Scientist: Our binder, a nanobody, covers a largely helical face of the phosphocarrier protein HPr from Planctomycetota, along with neighbouring loops and strand.

The target is: MPVYHATRIVVVRHADGLHARPAEMVARQAMQYKSRVELVRDQRRIDARSILNILTLGAECGVQLIVEAEGDDADAAVEAIARLIESEFTTEAPSHEQRPCGDGG

The starting nanobody, numbered sequentially along its chain, is: EVQLVESGGGLVQPGGSLRLSCAASGRTFSISYMGWFRQAPGQEREFVALIRWRSGRPDYSDSAKGRFTISRDNAKNTVYLQMNSLKPEDTGVYFCAAVDSSIPGGGYWGQGTQVTVSS

The predicted pose of the binder on its target:
């Protein structure tokens, strides 16, 4: 059976970066797929199912990551994880403001 | 490596309180986060609270906000979780975690301490 591989470049959009709650959301999403999903920052590669390993990336708002997956559902896994990282990890709050990473840094 | 030793778990009635402690030893000088996760039987391990080690800034899950307080003692490399207004749904094994951002894959878990909230 062929092993599918997928990659996608993403930019972290949450103002506080991939901190505790966004990292938990990414890990939970990655666990729903059969594929092995990894996040890559520069030369660092970590298992996207591991909340603690995600936190080691120090991926602040605006940081570029590569989402990589290998497995039967690799394309779907990469798309789901990439969309989540590019989202602002919004909660169900009555806020109309969903701003990208700060322009002045 | 980092070793984590938890304590403070136990059996408590709904509405009660417990205080968890976790002491870190070993290669602790580059720890960037410490905190707490929990796991109920048959469930995935979930985030409860983390504290940024250098600044002391806490982050809480929605379920912990307002009831739990994370704190630290830098001199003892120890993190605490004060749990108030406990509910049956808080039952589970509570794991200490430490994150070393200088090492790829630098996440560490403790052995876990059981918290049971039962009427």
């Amino acid at each position: 059976m062929p092993v599918y591989h997928a990659t996608r470049i993403v930019v972290v959009r949450h103002a506080d970066g991939l901190h505790a709650r966004p990292a938990e959301m990414v890990a939970r999403q990655a666990m729903q797929y059969k594929s092995r999903v990894e996040l890559v920052r520069d030369q660092r590669r970590i298992d996207a199912r591991s909340i603690l390993n995600i936190l080691t990336l120090g991926a602040e708002c605006g940081v570029q990551l590569i989402v990589e997956a290998e497995g039967d559902d690799a394309d779907a896994a990469v798309e789901a994880i990439a969309r989540l990282i590019e989202s602002e990890f919004t909660t169900e709050a009555p806020s109309h403001e969903q701003r990208p990473c700060g322009d002045g840094g | 490596e980092v070793q984590l030793v938890e304590s403070g778990g136990g059996l408590v009635q709904p509405g009660g309180s417990l205080r968890l402690s976790c002491a870190a030893s070993g290669r602790t000088f580059s720890i960037s986060y410490m905190g707490w996760f929990r796991q109920a039987p048959g469930q995935e391990r979930e985030f409860v609270a983390l504290i940024r080690w250098r600044s002391g800034r806490p982050d809480y899950s929605d379920s912990a906000k307002g009831r739990f307080t994370i704190s630290r003692d830098n001199a003892k490399n120890t993190v605490y979780l004060q749990m108030n207004s406990l509910k049956p749904e808080d039952t589970g094994v509570y794991f200490c975690a430490a994150v070393d951002s200088s090492i790829p894959g630098g996440g560490y878990w403790g052995q876990g301490t059981q918290v049971t909230v039962s009427s």

What holds them together?

Colleague: All structures and binding effects here are computed, not measured. The nanobody's framework residues Phe37 and Trp109, with Ala97 and Val99 in CDR3, surround the target's hydrophobic Leu52. Its Phe47, Leu50 and Asp59 cover the target's Ala20, and its Asp62 pairs with the target's Arg21.

Scientist: The first trial swaps Leu50 to Ile in CDR2 and Gly105 to Phe in CDR3. What happens?

Colleague: It ranks far worse than the start. Originally Leu50 rests against the target's Ala20, and Gly105 grazes Ile46, Asn53 and Thr56. The variant has no reliable pose, so its contacts offer no explanation.

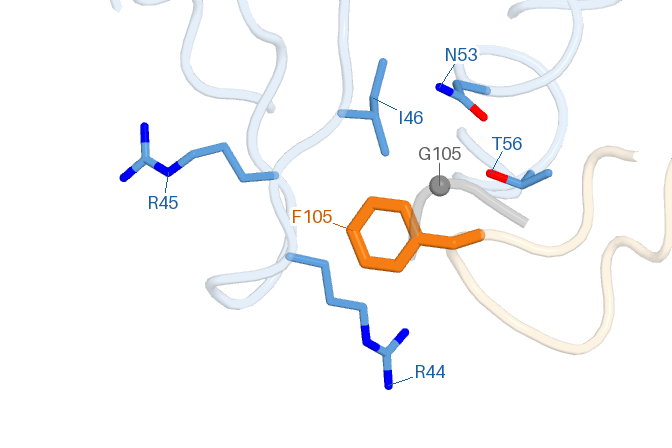
Gly105 to Phe near the target's Ile46, Asn53 and Thr56, with old side chains gray, new ones orange and target residues blue. Here and below, any dashes link polar atoms that lie close in one sampled model; the discussion ignores those that don't recur across predictions.

Scientist: What about Ala97 to Pro, Pro104 to Leu, Gly106 to Tyr and Gly107 to Asp, all in CDR3?

Colleague: Predicted binding is much weaker, and the pose is uncertain. Ala97 normally meets the target's Leu52, while the other three only brush the surface. Moving a proline and replacing two glycines may distort the loop.

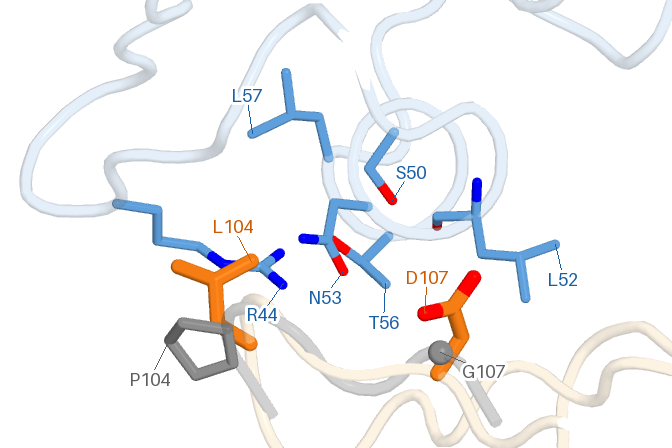
Gly107 to Asp and Pro104 to Leu, overlaid on the earlier pose, near the target's Arg44, Leu52 and Asn53.

Scientist: And Val99 to Leu with Gly107 to Ala?

Colleague: That scores far below the start, with no dependable placement. Val99 ordinarily nestles among the target's Leu52, Leu55 and Thr56, where leucine's shape might fit poorly, though either swap could be responsible.

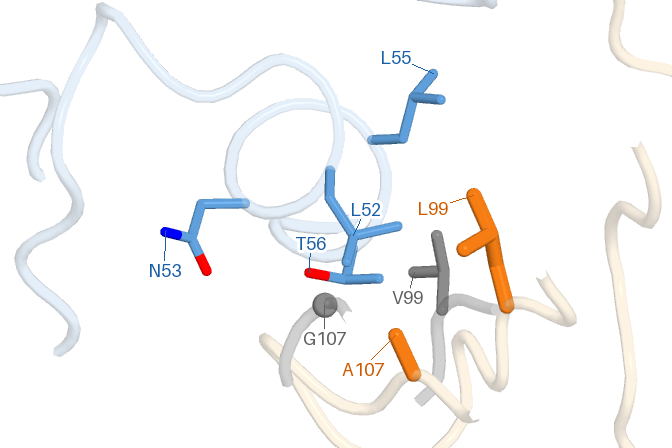
Val99 to Leu and Gly107 to Ala near the target's Leu52, Leu55 and Thr56.

Scientist: How do Ile103 to Gln and Gly107 to Tyr fare?

Colleague: They are predicted to stabilize the complex, and both carry forward. Glycine hardly reaches the target's Leu52, Asn53 and Thr56, whereas tyrosine lies against all three, its ring and hydroxyl plausibly suiting this partly polar patch. Position 103 stays peripheral, but the swaps aren't separated.

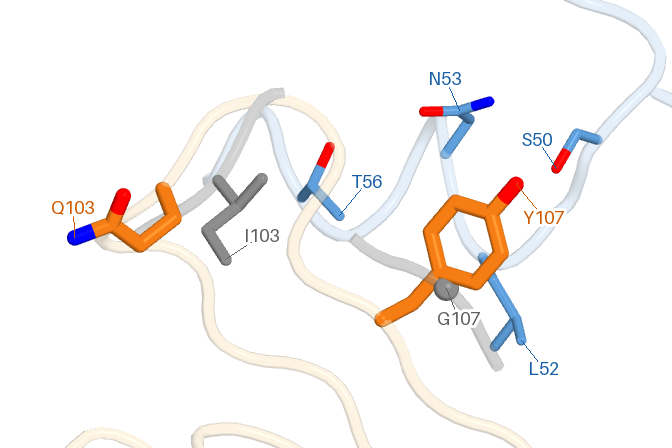
Gly107 to Tyr and Ile103 to Gln, with the target's Leu52, Asn53 and Thr56.

Scientist: From there, what of Leu50 to Val, Ser101 to Tyr, Ser102 to Tyr and Tyr107 to His?

Colleague: The variant ranks far worse than the best design so far and lacks a trustworthy pose. It alters the contact with the target's Ala20, Ser101's hydrogen bonds to Arg44 and Leu55, and the new tyrosine all at once, obscuring the cause.

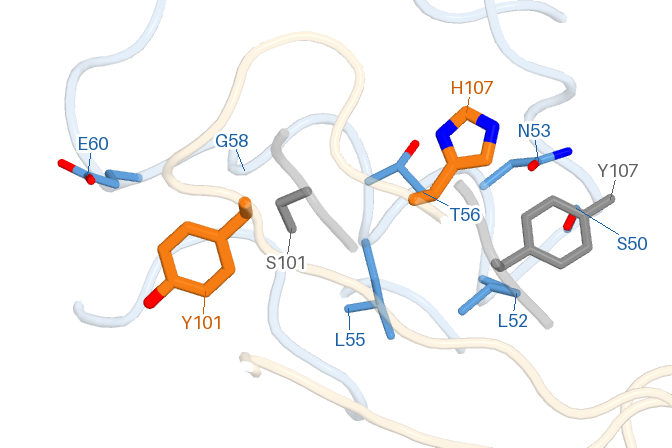
Ser101 to Tyr and Tyr107 to His near the target's Leu52, Leu55 and Thr56.

Scientist: Suppose we swap Arg52 to Asp in CDR2 and Tyr107 to Gly.

Colleague: That is predicted to weaken binding greatly. No clear pose emerges, but glycine removes the ring, and aspartate puts negative charge where the nanobody's Arg52 skims the target's acidic Asp16 and Glu60. Both could hurt.

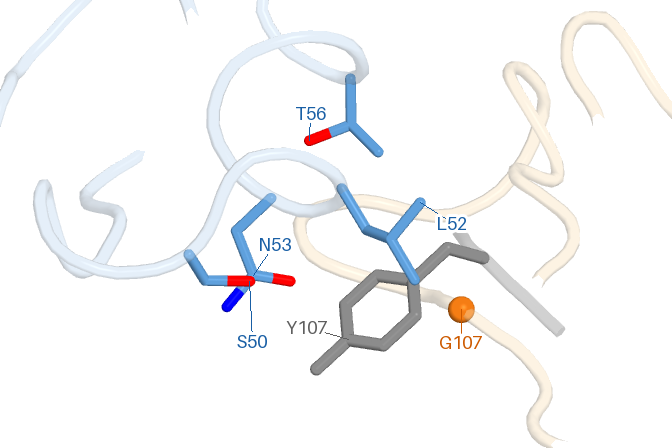
Tyr107 to Gly beside the target's Leu52, Asn53 and Thr56.

Scientist: What about Arg52 to Glu, Asp59 to Ala, Ser101 to Tyr and Tyr107 to Arg?

Colleague: It scores below the best design so far. Arg107 keeps tyrosine's contacts and hydrogen-bonds to the target's Asn53, and Tyr101 reaches Gly58. However, Glu52 has no lasting partner, and the hydrogen bonds from positions 59 and 101 disappear, including those to the target's His19 and Ala20. Those losses may outweigh the gains.

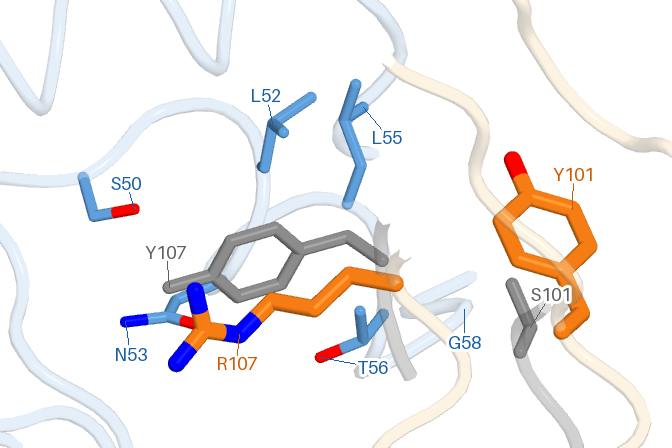
Tyr107 to Arg and Ser101 to Tyr near the target's Asn53, Thr56 and Gly58.

Scientist: And Tyr33 to Phe in CDR1 with Arg57 to Ile in CDR2?

Colleague: Predicted binding is far weaker. Phenylalanine still meets the target's Leu55, but isoleucine cannot keep Arg57's salt bridge to Asp16, and the nanobody's Asp59 loses a hydrogen bond. The missing charge is a plausible cause, though the missing hydroxyl may matter too.

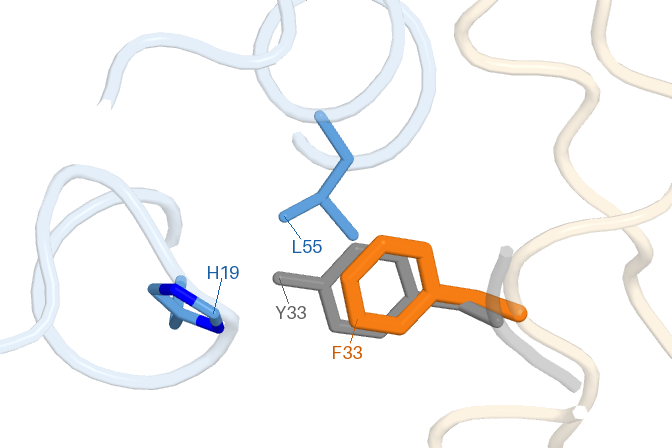
Tyr33 to Phe beside the target's His19 and Leu55.

Scientist: How does Arg52 to Ser do alongside Gly106 to Ile?

Colleague: It ranks worse. Serine gives up arginine's light contact with the target's Asp16, His19 and Glu60, while isoleucine, like glycine, only grazes Thr56. The nanobody's Ser101 also loses its backbone hydrogen bond to Arg44, perhaps because the loop shifts.

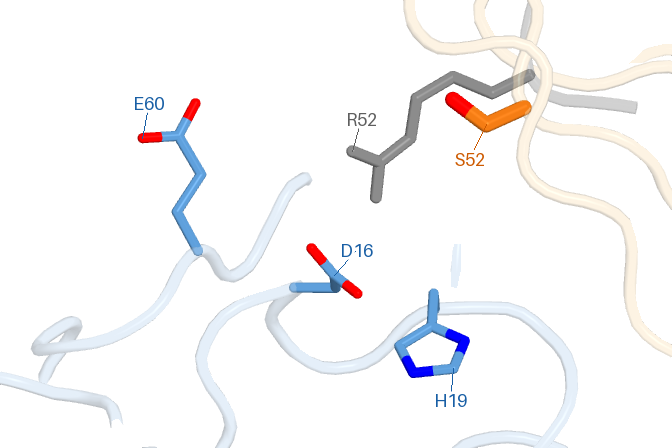
Arg52 to Ser near the target's Asp16, His19 and Glu60.

Scientist: What follows from Arg57 to Lys and Val99 to Ile?

Colleague: Predicted binding is essentially unchanged, so neither is kept. Lysine preserves the salt bridge to the target's Asp16. Isoleucine, branched like valine, adds contact with Leu52, but the nanobody's Ala97 loses its own there, suggesting an even trade.

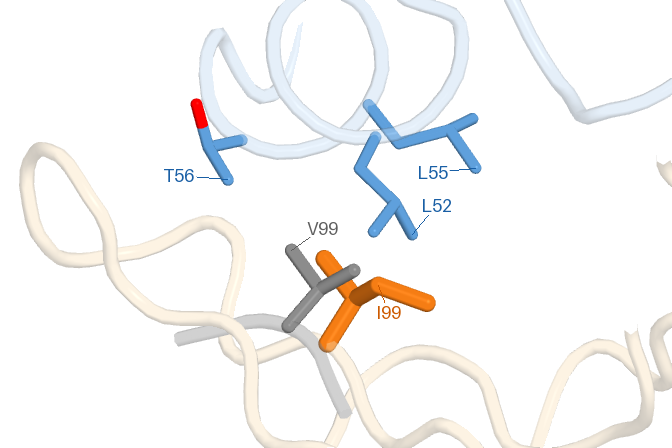
Val99 to Ile among the target's Leu52, Leu55 and Thr56.

Scientist: And Arg52 to His with Ser101 to Gln?

Colleague: This pair is predicted to strengthen binding and joins the best design so far. Glutamine keeps serine's hydrogen bond to the backbone of the target's Leu55, and its longer side chain also reaches Thr56 and Gly58. His52 makes no sustained contact, so glutamine seems the likelier contributor.

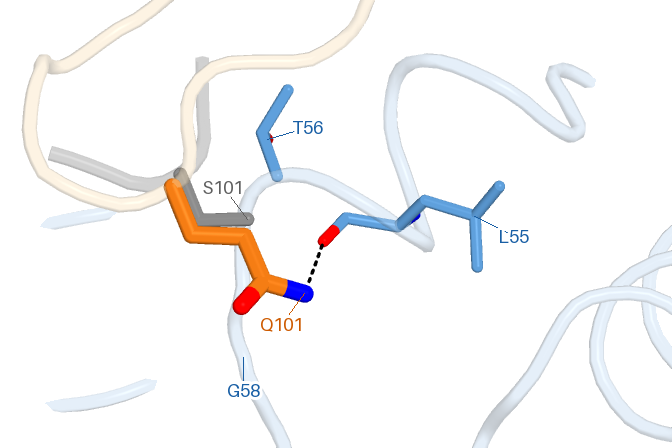
Ser101 to Gln beside the target's Leu55, Thr56 and Gly58.

Scientist: What about Asp59 to Ser and Tyr107 to Met?

Colleague: They are predicted to destabilize the complex sharply. Methionine covers the same residues as tyrosine, but serine loses Asp59's hydrogen bonds to the target's His19 and the backbone of Ala20 and Arg21. It may be too short, and lacks aspartate's charge. The nanobody's Gln101 also slips off Thr56 and Gly58.

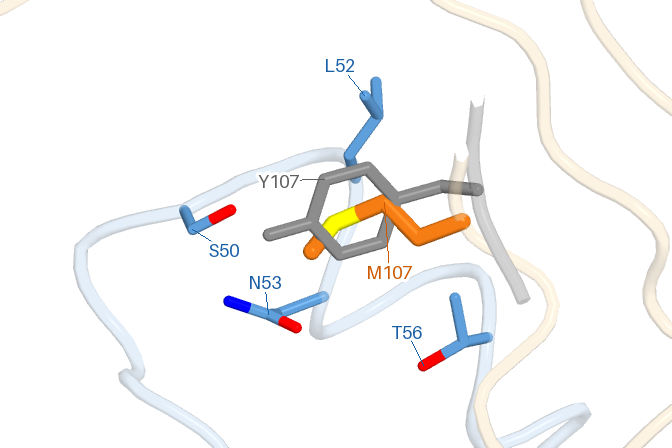
Tyr107 to Met against the target's Leu52, Asn53 and Thr56.

Scientist: And Ala97 to Ile with Gly106 to Asp?

Colleague: That scores below the best design so far. Position 97 still meets the target's Leu52, and 106 still brushes Thr56. The nanobody's Phe47 loses touch with Glu24, but the contacts explain little.

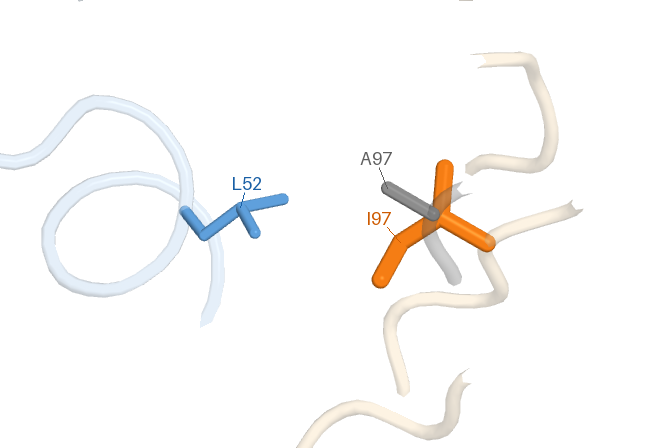
Ala97 to Ile beside the target's Leu52.

Scientist: How about Tyr33 to Leu and Tyr107 to Phe?

Colleague: It ranks far worse, without a credible pose. Tyr33 otherwise lies against the target's His19 and Leu55, and Tyr107 against Leu52, Asn53 and Thr56. Losing the first ring or either hydroxyl could matter.

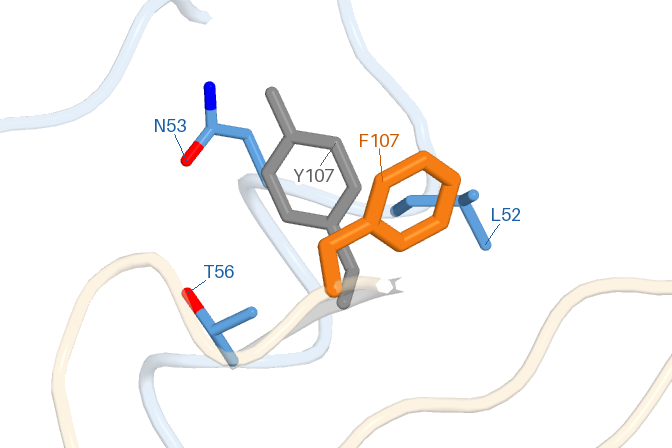
Tyr107 to Phe, overlaid on the earlier pose, near the target's Leu52, Asn53 and Thr56.

Scientist: What does Arg57 to Lys do with Tyr107 to His?

Colleague: Predicted binding is weaker. Lysine again pairs with the target's Asp16, but the smaller histidine holds only Leu52, releasing Asn53 and Thr56. Since Lys57 appeared in a neutral trial, histidine is the likelier cause.

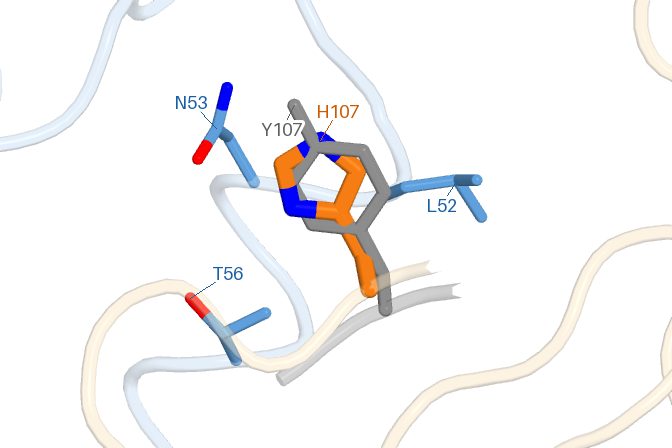
Tyr107 to His near the target's Leu52, Asn53 and Thr56.

Scientist: And His52 to Arg, Arg54 to Ser, Gln103 to Ile and Pro104 to Tyr?

Colleague: The variant ranks better, and all four carry forward. Unlike histidine, Arg52 forms a salt bridge with the target's Glu60 and hydrogen-bonds to Asp16's backbone. Tyr104 keeps proline's contact with the target's Arg44 and adds a hydrogen bond to the backbone of its Arg45. Ile103 merely grazes Arg44, and position 54 stays clear, so the new polar contacts may share the credit.

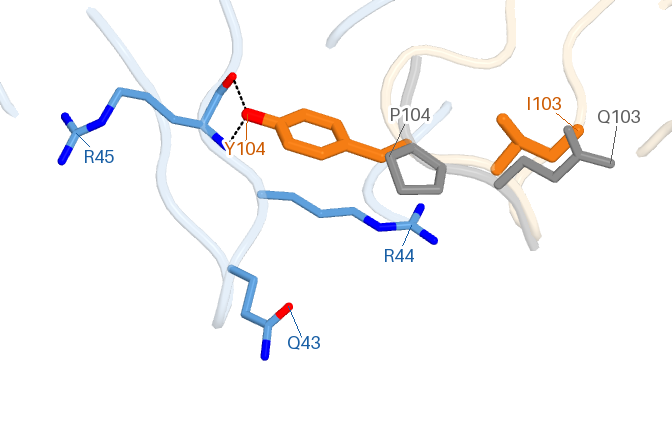
Pro104 to Tyr and Gln103 to Ile near the target's Gln43, Arg44 and Arg45.

Scientist: What about Gln101 to Ser, Ile103 to Val, Tyr104 to Pro and Tyr107 to Gly?

Colleague: It scores far below the best design so far. Position 101 lets go of the target's Leu55, Thr56 and Gly58, position 104 loses its bond to Arg45, and 107 only skims Leu52 and Thr56. Position 103 stays marginal. These smaller side chains apparently leave too much surface uncovered.

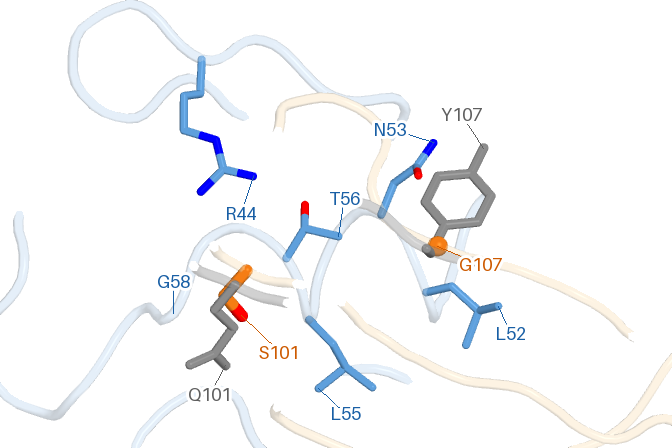
Gln101 to Ser and Tyr107 to Gly near the target's Leu52, Leu55 and Thr56.

Scientist: Which design is best overall?

Colleague: The one from the sixteenth trial, which ranks far better than the start and has a confidently predicted interface. Its net swaps are Arg54 to Ser, Ser101 to Gln, Pro104 to Tyr and Gly107 to Tyr.

Its sequence is: EVQLVESGGGLVQPGGSLRLSCAASGRTFSISYMGWFRQAPGQEREFVALIRWSSGRPDYSDSAKGRFTISRDNAKNTVYLQMNSLKPEDTGVYFCAAVDQSIYGGYYWGQGTQVTVSS

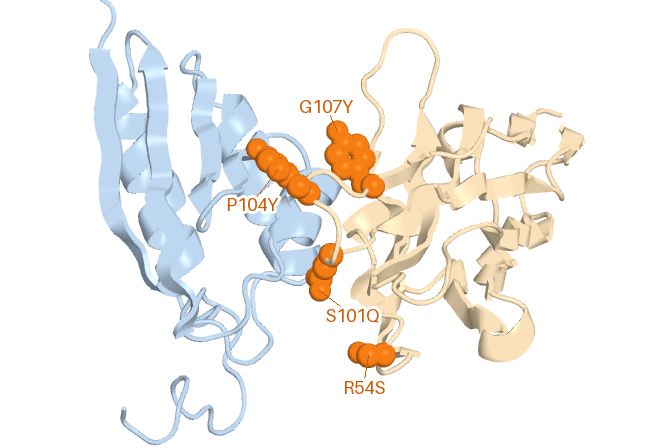
The final complex, with the target pale blue, the nanobody pale orange and side chains that differ from the start as orange spheres.

Scientist: So what does this target want from a binder?

Colleague: The predictions favor a hydrophobic cradle for its Leu52, built from the nanobody's Phe37, Ala97, Trp109 and valine or isoleucine at 99. Around that, they favor tyrosine at 107 over the target's Asn53 and Thr56, tyrosine at 33 against Leu55, glutamine at 101 bonding to Leu55's backbone, and tyrosine at 104 along Arg44 and Arg45. Positive side chains at the nanobody's 52 and 57 suit the target's Glu60 and Asp16, while Phe47, Leu50 and Asp59 hold the region around its Ala20.

Because swaps always come in groups, the cautions are inferences. The predictions argue against acids at the nanobody's position 52, losing the charge at 57, shortening Asp59, and replacing Gly106 or the tyrosines at 33 and 107.